# Shaping a minibinder against the Cas2-like domain of a PaaX-like protein

The target comes from a Candidatus Nomurabacteria protein containing a transcriptional repressor PaaX-like central Cas2-like domain.

Target sequence: MIISFDIPEKDRHIRHWLRNQIKIFGYKMLQQSLWIGPGPLPPSFLKRLEDLNIGKNVKTFKITKVNN

Starting binder, 94 residues: QNKVEEEEISFSELIKLLVNMGDDVDPEELIKNFVIIVKIIAKEEGYEDEDGLDKFIEETRPEIYLFAFLLVEKAGNIEKFDEYYNKIMKLLKQ

Co-folded model of the target and the binder:
Amino acid sequence: MIISFDIPEKDRHIRHWLRNQIKIFGYKMLQQSLWIGPGPLPPSFLKRLEDLNIGKNVKTFKITKVNN
Amino acid sequence: QNKVEEEEISFSELIKLLVNMGDDVDPEELIKNFVIIVKIIAKEEGYEDEDGLDKFIEETRPEIYLFAFLLVEKAGNIEKFDEYYNKIMKLLKQ
């Protein structure tokens, strides 16, 4: 699973928290706003992003095994 | 709407994204990141043991060649293709 985010400067404390949570989930940084890790993110975490009104600033990508 | 979007990305698309993310290329860092990606994908596909990883590596050999080719093309050192390919394979096997 890949997670990408683009958090505005005004929400820099949320961005710091987000990065820390992603590290706890065992994700590895590919670049500052692009991380890769195991499995689906917890639904409670995704709900928290929406409650913080940053759900639109976060995308996840499921990696497909296409054209082997 | 404030929902987190989930999209799909193919392994080949991810390889192209990885090589093109920055203006500069560091082959050793890109190789390290690519190895991490392959191992994570293998784990998500259920290839968790050493034999399973070997099977996944063989299944994804075209993608590994693609990564090695795009890496040397971007770095401007096509003569190092075999060197980087062999380093990738060595790191995948630890």

The binder's strand pairs with the target strand running through T60 and K62, while its N-terminal loop lies beside target L46, L49 and E50. Its first two helices cover a sheet face that includes target L30, L34, I36 and I63, and its third helix approaches the target's C-terminal tail at K65.

All structures and binding outcomes here are computed, and none has been measured. Each mutant is built on and compared with the working design, the best one so far. Residues belong to the binder unless identified as the target's.

## M21Q, N33S and E45R

What happens when M21Q in the first helix is combined with N33S and E45R in the second?

Result: The mutant is a better predicted binder and becomes the working design. Q21 keeps methionine's contacts with target Q31 and L34 but leaves target L30. S33 still touches that leucine and adds a hydrogen bond to its backbone. Where E45 only grazed target K65, R45 lies against it and hydrogen-bonds to the backbone of target T64. The new bonds may outweigh losses such as the salt bridge from E7 to target K59, but no single substitution can take the credit.

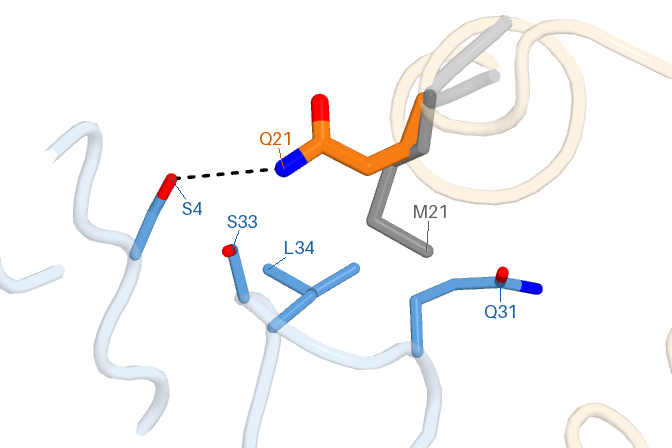
M21Q near target S4, Q31, S33 and L34, with the old binder laid onto the new pose, the old side chain gray, the new one orange and target residues blue. Only one of the repeated predictions is pictured each time, with dashes for its possible hydrogen bonds; the text follows the consensus of the predictions, so the two can differ.

## I41A

How does the second helix respond when I41 is trimmed to alanine?

Result: Predicted affinity decreases. Isoleucine rests against target I63, whereas alanine makes no lasting contact with the target. R45 also loses its bond to the backbone of target T64, suggesting that this hydrophobic contact helps position the next turn of the helix.

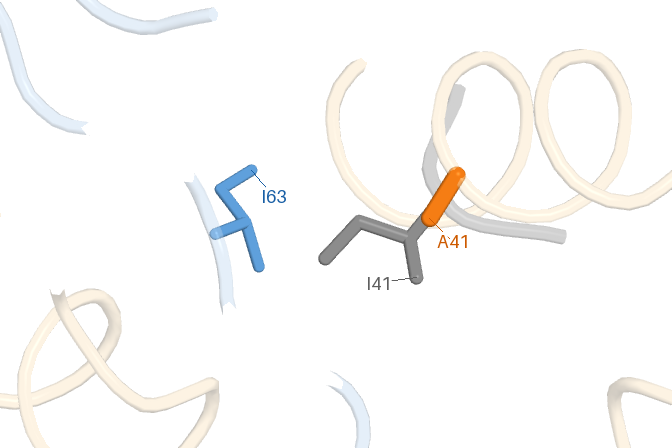
I41A beside target I63.

## V4A

What does V4A do in the N-terminal loop?

Result: The predicted effect is negative. Valine nestles among target L46, L49, G55 and V58, and alanine reaches only the last of these. A lone methyl group probably leaves this hydrophobic pocket underfilled.

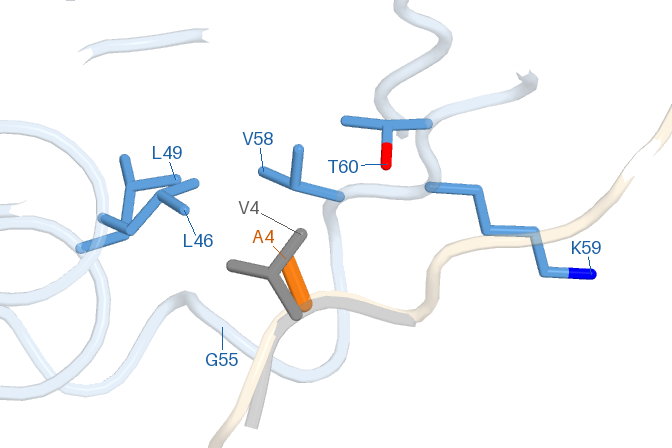
V4A among target L46, L49, G55, V58, K59 and T60.

## S10N

Does S10N matter, in the loop between the strand and the first helix?

Result: The mutant scores below the working design. Serine and asparagine both merely brush target T64, and E5 gains a salt bridge with target K59. These contacts do not explain the decline.

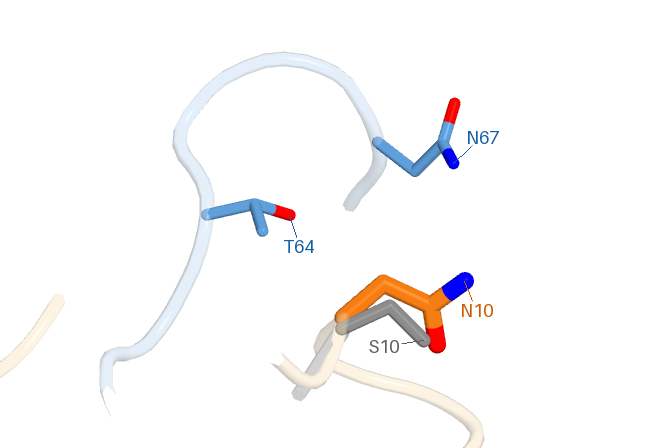
S10N near target T64 and N67.

## R45D

What follows when R45D reverses a charge on the second helix?

Result: This mutant is less likely to bind, by the model. Aspartate still touches target K65, but arginine's hydrogen bond to the backbone of target T64 gives way to one with target V66. F11 and F56 also gain contact with that valine. Although an acid beside a lysine looks attractive, a long hydrogen-bond donor seems to suit this stretch of backbone better.

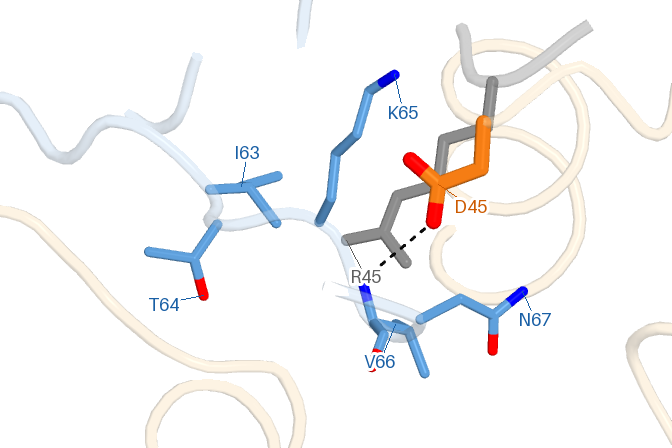
R45D alongside target I63, T64, K65, V66 and N67.

## V4S

How does the N-terminal loop fare with the small, polar side chain of V4S?

Result: It yields a poorer predicted binder. Serine loses valine's contacts with target L46 and L49 and only skims target G55 and V58. Nearby, N2 loses its hydrogen bonds to the backbone of target E50 and G55, so valine may both fill the pocket and steady the loop.

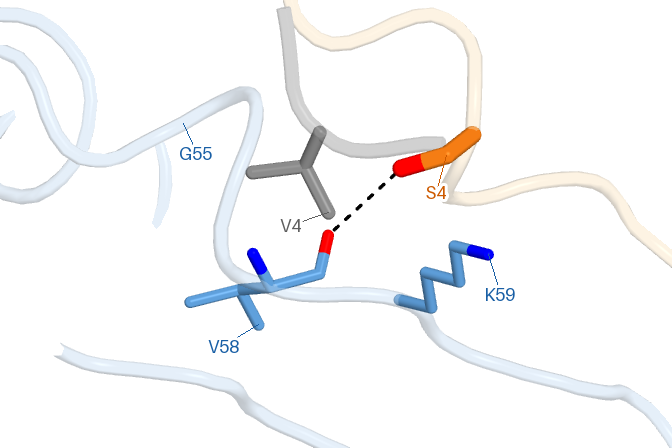
V4S near target G55, V58 and K59, with the old binder superimposed on the new pose.

## Q21L

Which way does Q21L, a hydrophobic substitution in the first helix, move the prediction?

Result: Predicted affinity decreases. Glutamine touches target Q31 and L34, while leucine keeps only the latter. A polar tip may be the better neighbor for target Q31, and gains elsewhere, including I37 meeting target I36, do not compensate.

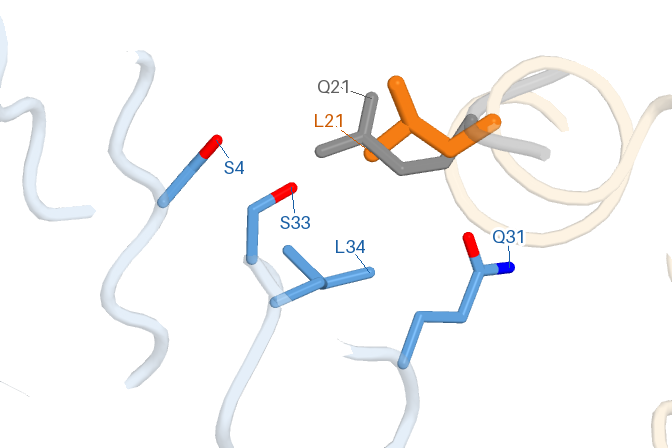
Q21L with target S4, Q31, S33 and L34.

## N2I

What comes of exchanging an amide for a hydrocarbon near the N-terminus, in N2I?

Result: The predicted effect is negative. Asparagine hydrogen-bonds to target N53 and to the backbone of target E50, G55 and K56. Isoleucine's side chain can form no such bonds and makes only glancing contact with target E50. E5 also slips off target K59, consistent with the loop losing a polar anchor.

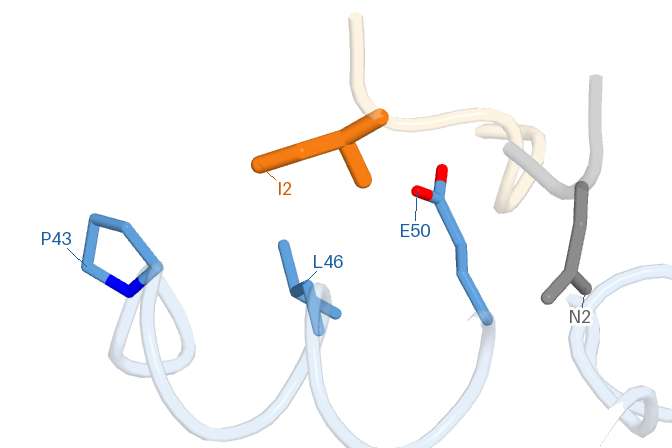
N2I near target P43, L46 and E50, with the old binder overlaid on the new pose.

## I9L

I9L moves a side-chain branch on the binder's strand without changing size. Does the model notice?

Result: The mutant is a poorer predicted binder. Leucine preserves the backbone pairing with target K62 and T64 and the contact with target F61, but misses target I63. R45 shifts too, leaving the side of target K65 and bonding to the backbone of target I63. Shape appears to matter here as well as hydrophobicity.

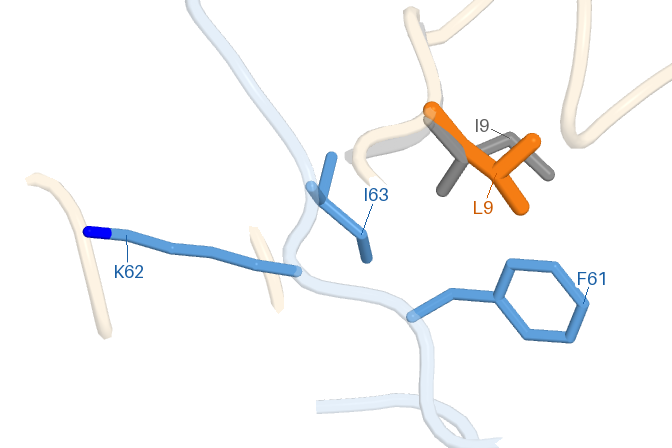
I9L against target F61, K62 and I63.

## R45N

How does a neutral amide compare with arginine on the second helix, in R45N?

Result: It scores below the working design. Asparagine loses the bond to the backbone of target T64 and scarcely reaches target K65 and V66. Since neutral asparagine and acidic aspartate both fall short, a negative charge cannot be the whole explanation. Arginine's reach, perhaps with its positive charge, probably matters.

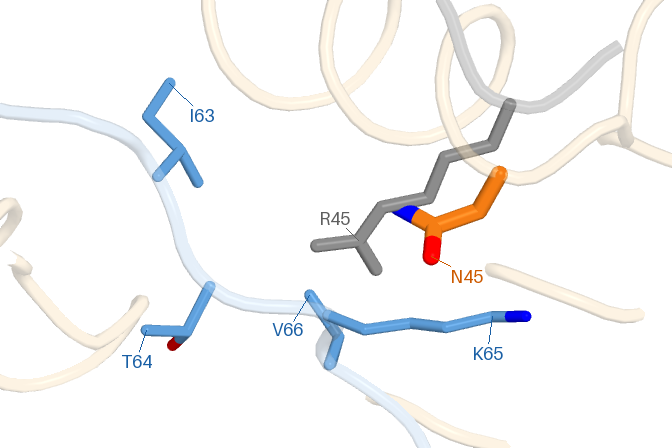
R45N beside target I63, T64, K65 and V66.

## I41M

What if I41M keeps this second-helix position hydrophobic but makes it more flexible?

Result: By the model, the mutant is less likely to bind. Methionine still meets target I63, and I36 and I37 gain contacts with target K28 and I36, respectively. Yet R45 loses its bond to target T64, just as with I41A. Isoleucine's shape may help hold the helix where that bond can form.

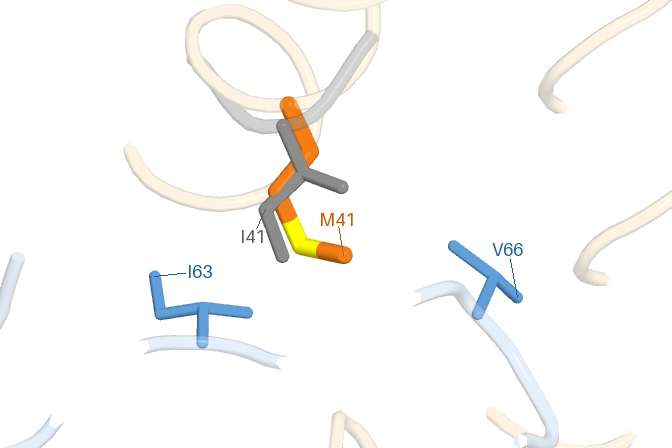
I41M near target I63 and V66.

## E6A

What is the effect of removing a charge from the binder's strand with E6A?

Result: Predicted affinity decreases. Either residue has only marginal contact with target T60, so the interface offers no clear reason. Alanine's modest tendency to form strands is one possibility.

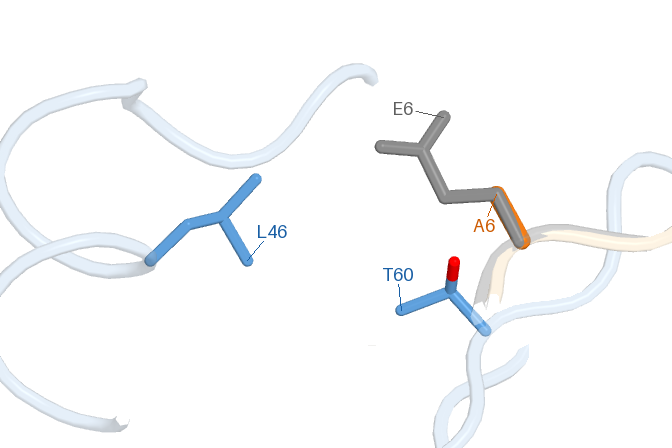
E6A with target L46 and T60.

## V4N, E7Y and I9W

Suppose V4N makes the loop more polar while E7Y and I9W put aromatic rings on the strand. What then?

Result: The mutant is a far poorer predicted binder. In the working design, V4 fills its pocket while E7 and I9 pair with the target strand and flank target F61. The mutant cannot be placed reliably, so its contacts are unknown. A polar group in the pocket and crowding along the strand are plausible causes, but the substitutions cannot be judged separately.

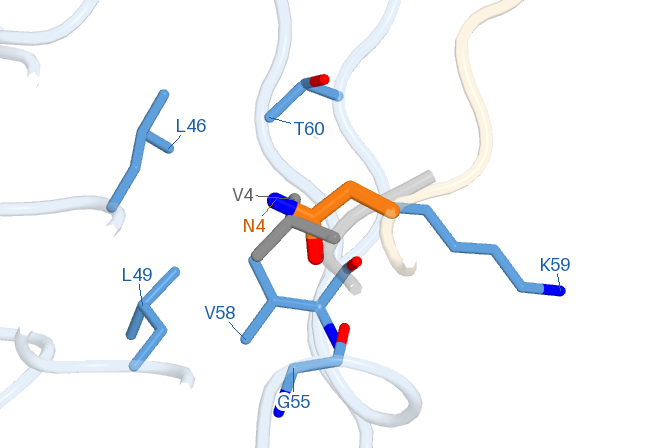
V4N with target L46, L49, G55, V58, K59 and T60.

## T60N

What does T60N do on the binder's third helix?

Result: Predicted affinity increases, and the substitution joins the working design. Threonine has no stable contact with the target, whereas asparagine hydrogen-bonds to target N68, the last residue of the tail. S12 also pairs backbone to backbone with that residue, and R45 gains a bond to the backbone of target K65. An amide can both donate and accept hydrogen bonds, which may help secure this polar tail.

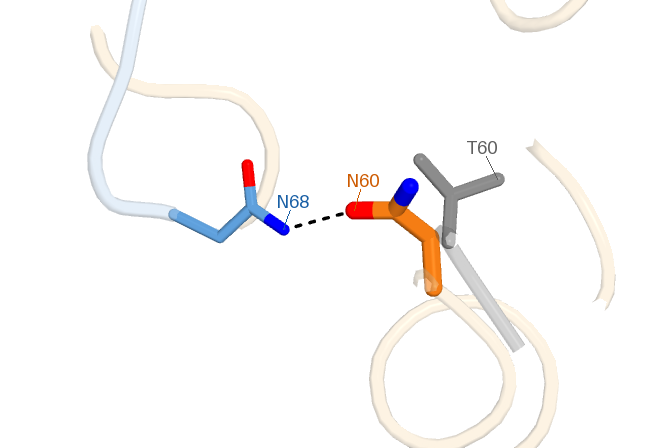
Binder substitution T60N beside target N68.

## E5N, E7Q and F11L

How does the design fare when E5N and E7Q remove charges from the strand and F11L removes a ring from the first helix?

Result: The predicted effect is strongly negative. N5 and Q7 maintain the strand pairing, and N5 even extends it to target V58. L11, however, loses phenylalanine's contact with target N68, while the bonds from S12 to that residue and from R45 to target K65 disappear. A loosened tail could explain the drop, as could the loss of negative charge near target K59. This mutant cannot distinguish the two.

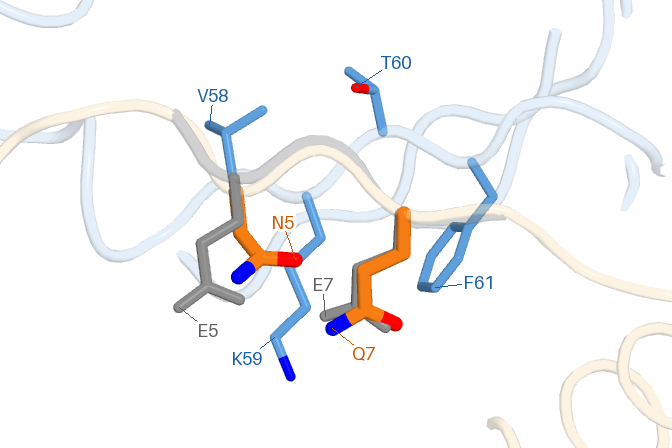
E7Q and E5N along target V58, K59, T60 and F61.

## I40Y

What happens when I40Y places a larger, aromatic side chain on the second helix?

Result: The mutant scores above the working design and replaces it. Isoleucine touches only target I36. Tyrosine keeps that contact, extends to target G37 and I63, and hydrogen-bonds to the backbone of target M1 and G37. A ring tipped with a hydroxyl seems well suited to a hydrophobic patch bordered by exposed backbone. Elsewhere, Q21 leaves target L34, but L18 and E44 gain hydrogen bonds with target Q31 and K65, and E5 forms a salt bridge with target K59.

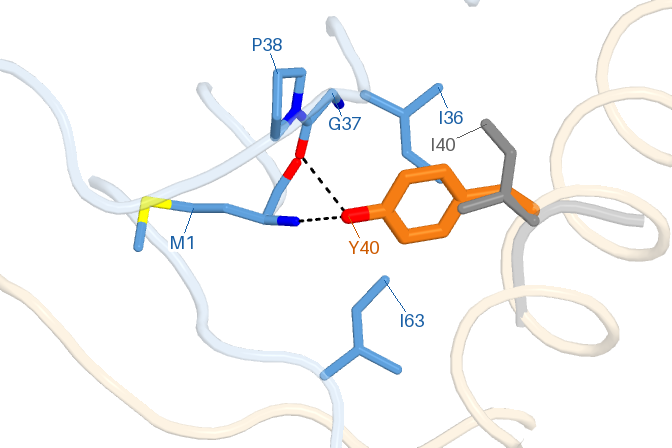
I40Y among target M1, I36, G37, P38 and I63.

## The resulting design

The best design overall carries M21Q, N33S, I40Y, E45R and T60N. It is a far better predicted binder than the starting design, and its interface is modelled with confidence.

Final sequence: QNKVEEEEISFSELIKLLVNQGDDVDPEELIKSFVIIVKYIAKERGYEDEDGLDKFIEENRPEIYLFAFLLVEKAGNIEKFDEYYNKIMKLLKQ

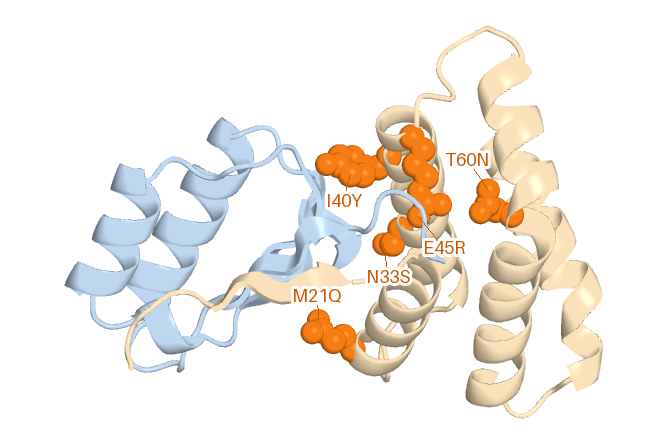
The whole final complex, with the target pale blue, the binder pale orange and side chains that differ from the start as orange spheres.

## What does this target want from a binder?

The predictions favor a strand paired with the target's backbone from T60 to T64, with isoleucine at binder position 9 spanning target F61 and I63. In the preceding loop, they favor asparagine at position 2 to bond with the target's backbone, and valine at position 4 to fill the hydrophobic pocket.

On the second helix, they favor tyrosine at 40 for both packing and hydrogen bonding, isoleucine at 41 against target I63, and arginine at 45 to reach the tail's backbone. Asparagine at 60 engages target N68, which F11 and S12 also contact. Glutamine is preferred to leucine at 21, while serine at 33 bonds to target L30 but is never tested alone.

The predictions argue against small or polar residues at 4, a hydrocarbon at 2, shorter side chains at 45, and even the conservative I9L and I41M. The largest predicted losses come from combined substitutions in and around the strand, so that region is best changed one residue at a time. E6 and S10 are also worth keeping, although their contacts do not reveal why.